The starting design is a 122-residue nanobody that sits against a largely helical face of an acyl carrier protein from Actinomycetes. All structures and binding effects described here are predicted by computation, and none has been measured.

Target sequence: MSADRPDSGVDLIADILADLLDLESEQVTADTPLTAIDGWDSVNALRVLVYLERSSGASVDYERFTAATTVADLAALVAPVPANEGPVR

Starting nanobody: EVQLVESGGGVVQPGGSLRLSCAASGFTLSDGKMYWYRQAAGIERELIASINPLGGTNYVDSVKGRFTISRDNSENTMYLQMNSLRAEDTGLYYCARREIIAIGGYRKYEYWGQGTLVTVSS

Computed backbone of the complex, before any changes:
Amino acid sequence: MSADRPDSGVDLIADILADLLDLESEQVTADTPLTAIDGWDSVNALRVLVYLERSSGASVDYERFTAATTVADLAALVAPVPANEGPVR
Amino acid sequence: EVQLVESGGGVVQPGGSLRLSCAASGFTLSDGKMYWYRQAAGIERELIASINPLGGTNYVDSVKGRFTISRDNSENTMYLQMNSLRAEDTGLYYCARREIIAIGGYRKYEYWGQGTLVTVSS
């Protein structure tokens, strides 16, 4: 067991998909199309949305969620906002 | 407080059956993937079965067709029905849950029960 310091957005999505849909996390990359994921449908998409809000503790922009086509698109919904205000110290 | 408590282990003859239970408290069992592992003496702990929130199941080949994972969401309990037991199934059986938390930083936590012993011997 180790402290994971992943690329937080994609790895988070991969872990959620593994937990909900039985995908191995190594099967999931940023470029993975959502429609290529076994079990991805409208019901399971909503389950992912709910899980993501639960894990992050924040609301997810529904229009961006429904427009998402890849894992990277989902990761962008919860990734830290790029530093418009300044760098992480 | 998260707890997992296994029960139902015992001594059984080859060809026999046992049903293990994993009672969960402190979380809703069906909100994430749940696992059964076993550990025989001198061997690393082995994942043997899993059930996802949708009810989808997976098994390792050594138990496929003999073991069935299920759950009862109203009792917040997962089960492992073990049929056609053999000596190589002897071991300590654990249930497990992984939680994914991204509040304040991305973390994974694993929760395990204390295990229930299954002994298959004549």

Numbering runs sequentially along each chain and follows no antibody scheme. In the binder's CDR1, D31 pairs with target R54, and K33 reaches target D19 and D22. In CDR2, N52 and N58 hydrogen-bond to target D22, while P53 and L54 rest on target L20, N44 and R47. CDR3 sets I100 against target D15, I16 and Y51, runs A102 and I103 along target S55 to G57, and places Y106 by target L12 and D15.

The first round checks I103->Y in silico, and it looks like a wash. The isoleucine lies against target S56 and G57, and tyrosine keeps those contacts while adding S55. Extra bulk seems to offer little beside these small residues, so the starting design remains the parent, the best design so far.

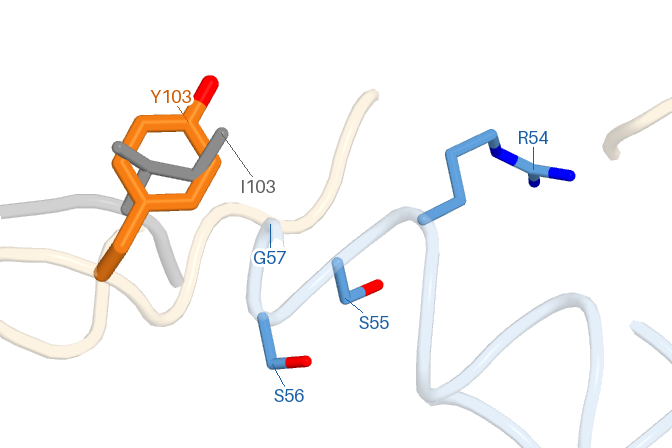
I103->Y beside target S55, S56 and G57, with the old side chain gray, the new one orange and target residues blue. These views use one predicted model apiece and draw its polar contacts as dashes; the discussion ignores those that don't recur across predictions.

The predicted effect of K33->Y, N52->S and I103->G, judged against the parent, is a reduction in binding. The variant cannot be placed reliably on the target. Losing the salt bridge from binder K33 to target D22 is a plausible cost, but the substitutions cannot be separated, and none is kept.

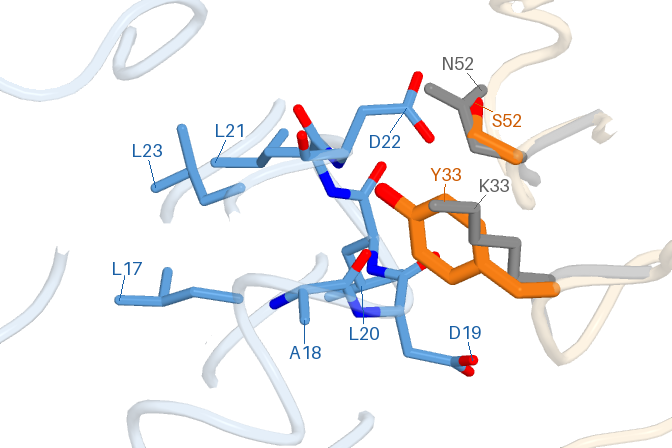
K33->Y and N52->S, overlaid on the parent's pose near target D19 and D22.

Following K33->R, I100->L and K108->R, the nanobody is predicted to bind more strongly. R33 keeps the salt bridge to target D22 and adds a hydrogen bond to the backbone of target A18. L100 extends the isoleucine's contacts to target L12, and R108 pairs with target D15 where lysine pairs with D4. The unchanged binder R98 also gains salt bridges to target D15 and D19. Charge pairing and packing may both contribute, and all three substitutions enter the parent.

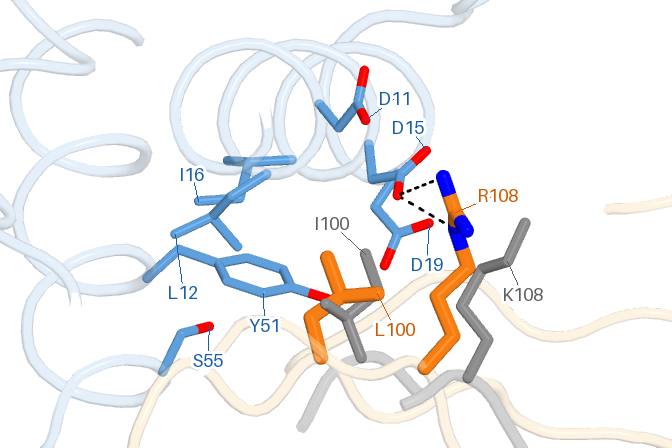
I100->L and K108->R among target L12, D15, I16 and Y51.

Checked in silico, N52->K looks like an upgrade and is carried forward. Asparagine hydrogen-bonds to target D22, whereas lysine reaches the backbone of target A18 and L21 and lies against D19. Carbonyl oxygens exposed at the end of a helix suit a positive amino group, which may outweigh binder R33 losing its bonds to target A18 and D22.

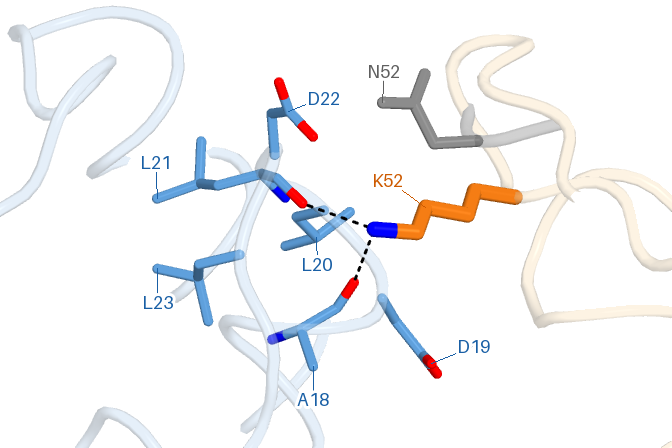
N52->K beside target A18, D19, L21 and D22.

The computed effect of N58->K, I103->V and E110->L is an improvement, and this variant becomes the parent. N58 has no stable partner by this stage, while K58 forms a salt bridge with target E24. V103 retains target S56 but leaves G57, and position 110 makes no lasting contact in either form. Binder R33 now pairs with target D19. A more positive binder plausibly suits this acidic surface, although no single substitution can take the credit.

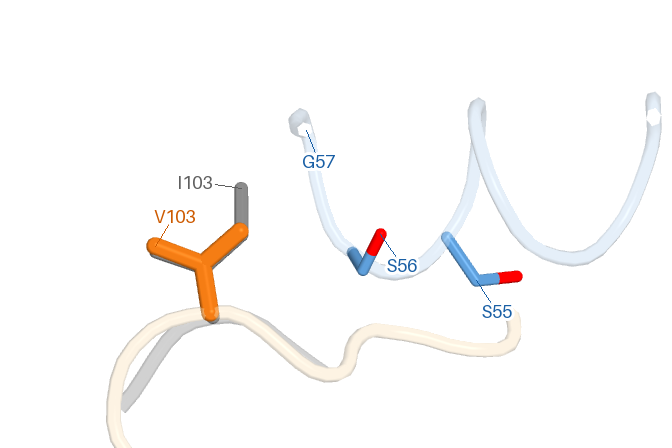
I103->V next to target S55, S56 and G57.

With R33->E, modelled binding is weaker, and the parent stands. Arginine bonds to the backbone of target A18 and pairs with D19. Glutamate makes a main-chain hydrogen bond with D19 but brings its own negative charge close to that aspartate, so repulsion is the likely penalty. Binder D31 also loses hold of target R54.

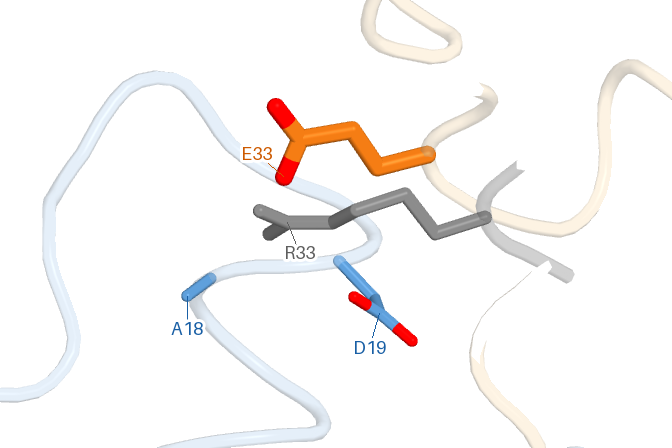
R33->E beside target A18 and D19.

The next round checks D31->A, G32->M and Y106->R in silico, and they look like a large downgrade. In the parent, D31 holds target R54, G32 grazes target Y51, and Y106 lies on target D11 and L12 while hydrogen-bonding to D15. No dependable pose emerges for the variant, so lost aromatic packing and crowding at position 32 are only possibilities.

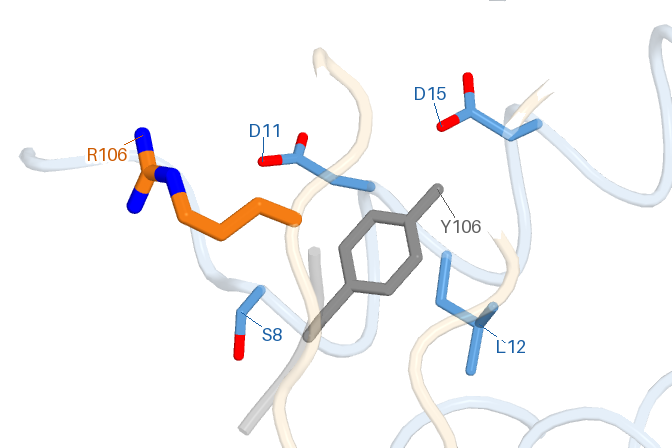
Y106->R, overlaid on the parent's pose near target D11, L12 and D15.

Judged against the same parent, the predicted effect of D31->E, K52->N and Y106->K is a large reduction. The set removes the lysine that bonds to target A18 and L21, along with the ring that covers target L12. Either loss could matter, but the variant's placement is too uncertain to show what replaces those contacts.

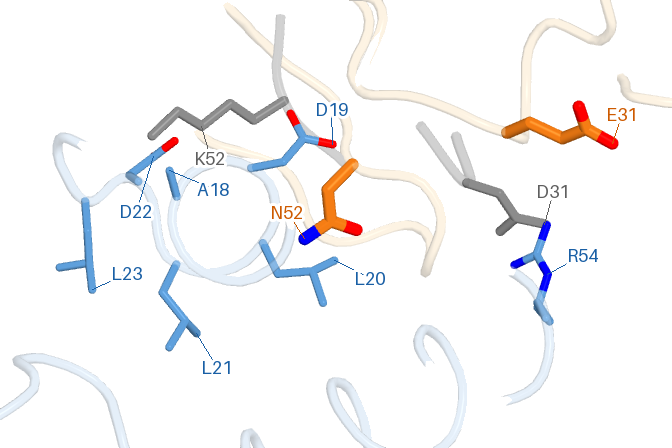
K52->N and D31->E with target A18, D19, L21 and R54.

After D31->Q alone, the nanobody is expected to bind more weakly. Glutamine preserves the backbone hydrogen bond with target R54 but no longer lies against that residue, and new salt bridges from binder R33 and K52 to target E24 do not compensate. A short, acidic side chain appears to fit best beside this arginine, and D31 stays.

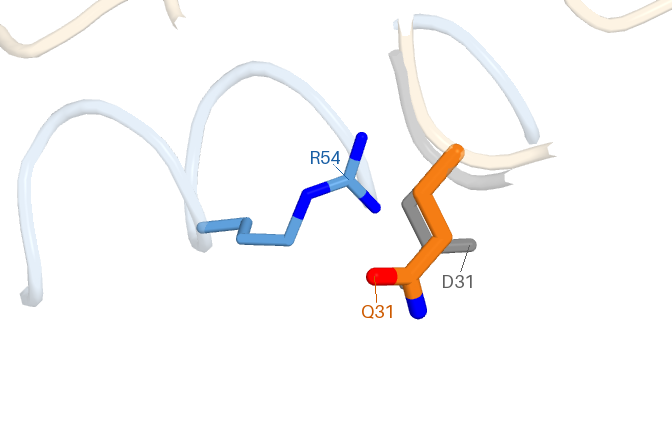
D31->Q beside target R54.

In silico, D31->E, K52->F and L100->F together look like a severe downgrade. E31 forms a salt bridge with target R54, and F100 adds target D19 to its contacts. However, F52 only rests on target D19 and D22, unable to make lysine's hydrogen bonds. The pose shifts, and binder R33 and R98 lose their salt bridges to target D19, suggesting that added bulk is a poor exchange for polar pairing here.

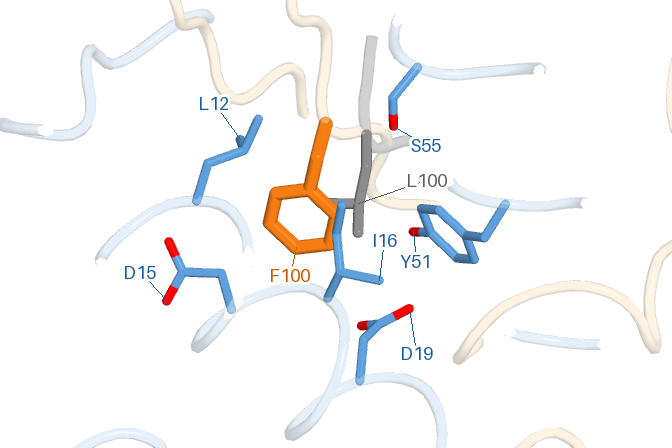
L100->F among target L12, D15, I16, D19 and Y51.

The modelled effect of L100->I on its own is a large reduction in binding. Isoleucine still touches target D15, I16 and Y51, adds L12, and keeps the backbone hydrogen bond with S55, so local contacts do not explain the result. Elsewhere, binder D31 separates from target R54 and binder K52 from target D19. Branching nearer the backbone may alter how the loops sit, and leucine is retained.

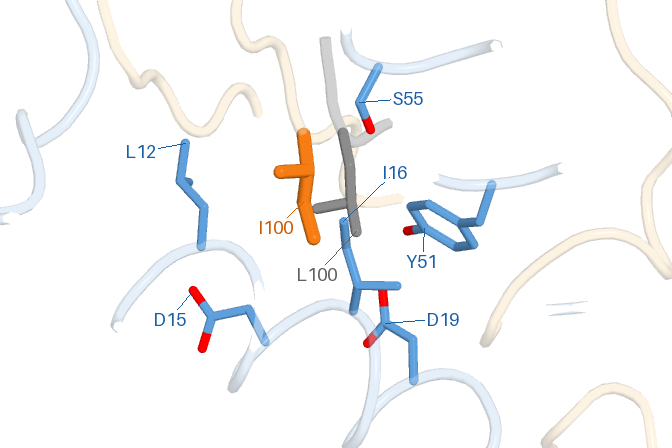
L100->I among target L12, D15, I16, Y51 and S55.

Following D31->E, L100->I and A102->F, predicted binding is far weaker. F102 keeps alanine's main-chain bond to target S55 and spreads over L12, S56 and V78, while I100 has the same partners as leucine. The pose moves, however, and E31 leaves target R54 for a glancing contact with L20. Because L100->I is damaging alone, this round says little about phenylalanine itself.

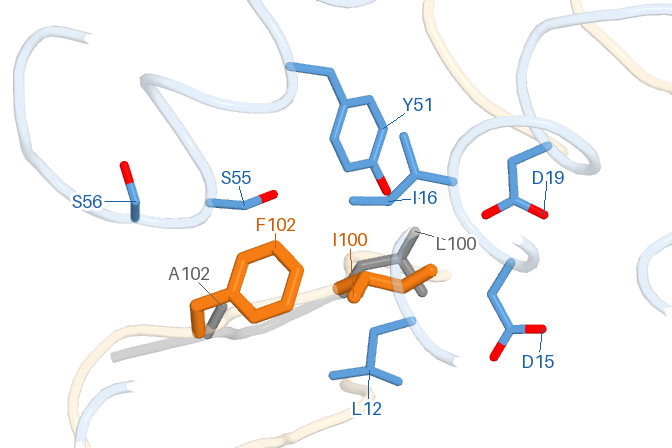
L100->I and A102->F near target L12, Y51, S55 and S56.

Examined in silico, K52->S looks like a major downgrade. Serine hydrogen-bonds to target D22 in place of lysine's bonds to the backbone of A18 and L21. The binder shifts, and its R33 switches from target D19 to D22. Together with the earlier gain over asparagine, this suggests that position 52 needs lysine's reach, its charge, or both.

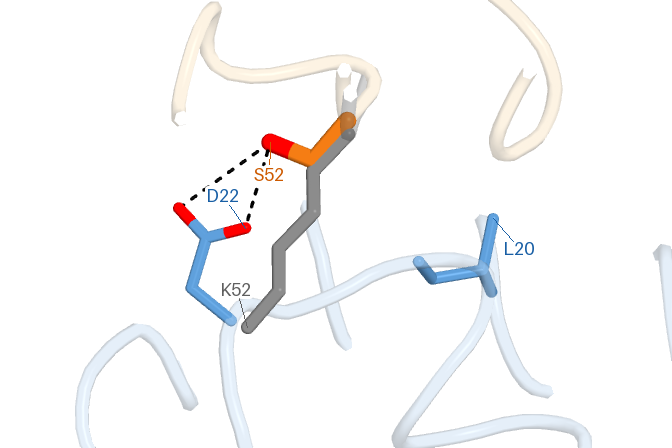
K52->S near target L20 and D22, with the parent overlaid on the variant's pose.

The computed effect of D31->Y, G32->M and R98->H is a steep reduction, leaving the parent unchanged. Histidine, being mostly neutral, is unlikely to replace the salt bridge from R98 to target D19, and the larger CDR1 residues could crowd target Y51 and R54. Both ideas remain conjecture without a trustworthy pose.

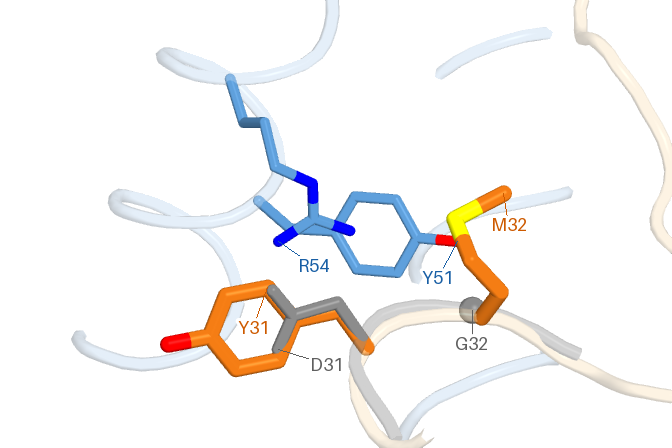
D31->Y and G32->M, overlaid on the parent's pose beside target Y51 and R54.

Following M34->T, the nanobody is predicted to bind more strongly, and the substitution joins the parent. Neither methionine nor threonine makes a lasting contact with the target, so direct contacts do not explain the gain. Binder R97 does cease to lie near the like-charged target R54, which hints at an indirect adjustment that relieves repulsion.

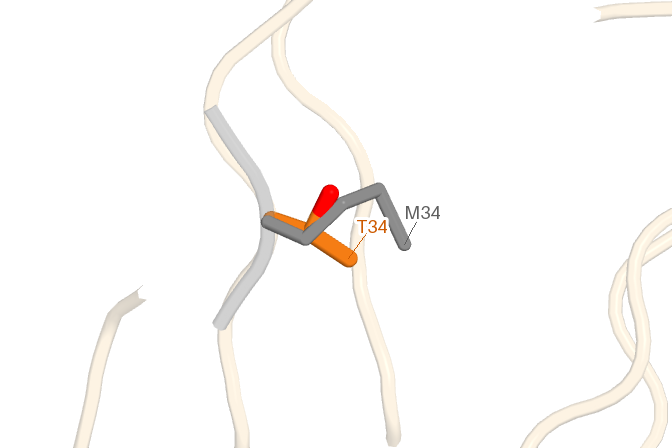
M34->T, with no target residue near enough to be drawn.

Checked in silico against this parent, D31->G, V103->L and Y106->D look like a large downgrade. The original residues touch target R54, S56 and the helix around L12, respectively, and the variant finds no convincing placement. An aspartate at 106 would face target D11 and D15, making repulsion plausible, though the other substitutions may share the cost.

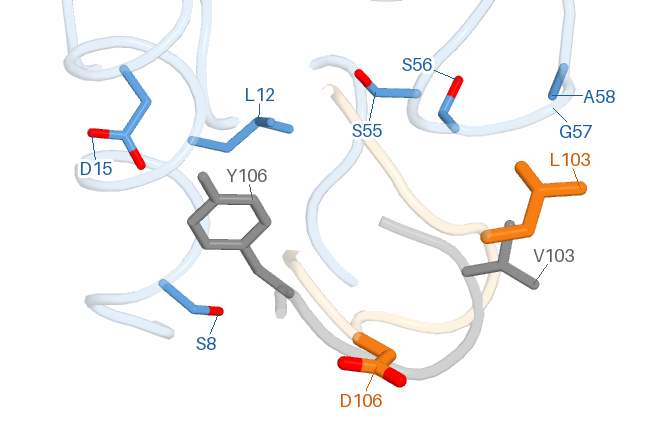
V103->L and Y106->D, overlaid on the parent's pose near target L12, D15 and S56.

The predicted effect of R33->K, L100->I and R108->K, which restore the starting residues, is a large reduction. K33 touches target D19 without arginine's salt bridge or its bond to target A18. I100 loses target L12, whereas K108 still pairs with target D15. The contacts point toward positions 33 and 100, but the lysines' share is not isolated.

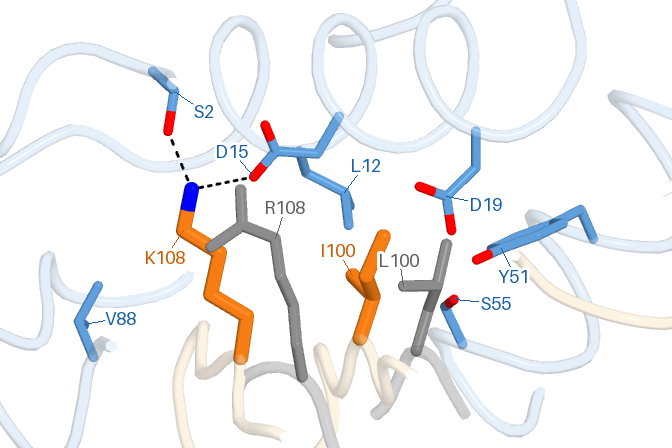
L100->I and R108->K with target L12, D15, D19 and Y51.

With L100->I alone, now in the parent carrying T34, modelled binding is far weaker. Isoleucine keeps target D15, I16 and Y51 but loses L12. Binder D31 no longer lies against target R54, binder L54 leaves target R47, and binder R97 again approaches target R54. Since the earlier L100->I variant gains L12 and also fares badly, altered seating of the loops is a likelier cause than that one contact.

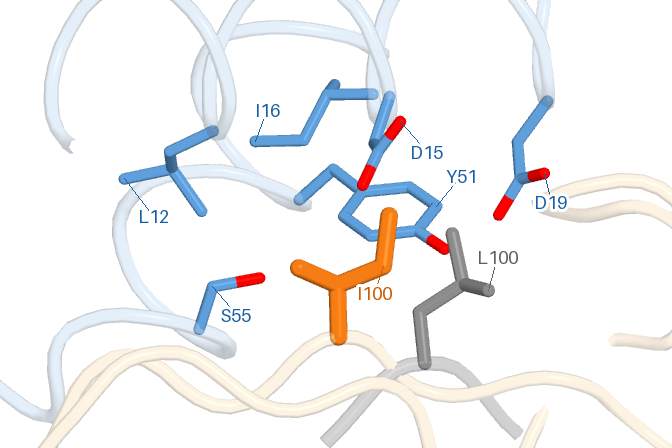
L100->I beside target L12, D15, I16 and Y51.

Assessed in silico, L54->M, V103->A and Y106->K look like a severe downgrade and are not kept. In the parent, L54 lies on target L20 and R47, V103 on target S56, and Y106 on target D11 and L12. The variant's contacts cannot be assigned with confidence. That is true of every variant lacking Y106, which suggests that the tyrosine matters, although it is never replaced alone.

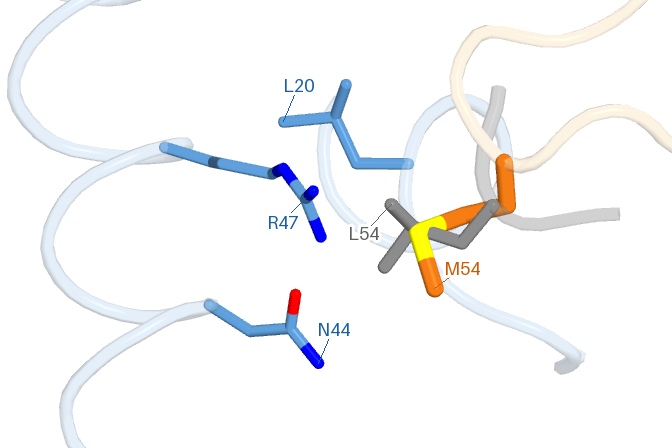
L54->M near target L20, N44 and R47.

The best design overall is the parent established by M34->T, which carries K33->R, M34->T, N52->K, N58->K, I100->L, I103->V, K108->R and E110->L. It is predicted to bind far better than the starting design, and its interface is modelled with confidence.

Final nanobody: EVQLVESGGGVVQPGGSLRLSCAASGFTLSDGRTYWYRQAAGIERELIASIKPLGGTKYVDSVKGRFTISRDNSENTMYLQMNSLRAEDTGLYYCARRELIAVGGYRRYLYWGQGTLVTVSS

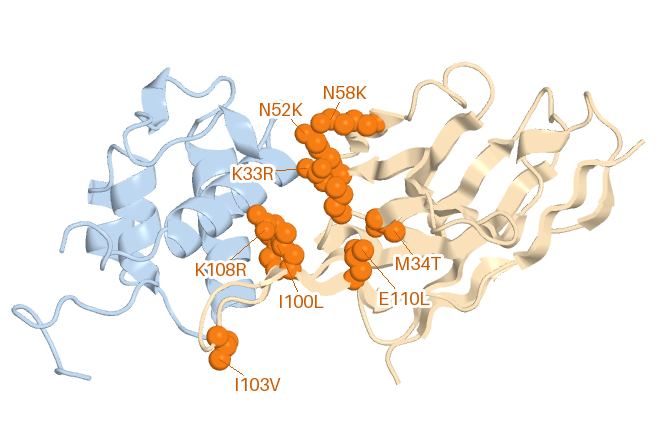
The whole final complex, with the target pale blue, the binder pale orange and side chains that differ from the start as orange spheres.

The predictions favor a binder that meets the target's acidic stretch with long, positive side chains: R33 and R98 at target D19, R108 at target D15, K58 at target E24, and K52 at the backbone of target A18 and L21. Beside these, they favor leucine at 100 against target L12, I16 and Y51, and aspartate at 31 against target R54. Single substitutions support the choices at 31, 33, 52 and 100, as well as threonine at 34, away from the target. The case is less direct for Y106 over target D11 and L12, for L54 on target L20 and R47, and for the small A102 and V103 along target S55 and S56.

The predictions disfavor a negative charge facing target D19, a short neutral residue at binder position 52, glutamine at 31 and isoleucine at 100, and they counsel caution in replacing Y106. No variant that introduces an aromatic side chain improves predicted binding, even when it touches more of the target, so well-placed charge and side-chain shape appear to count for more than added bulk.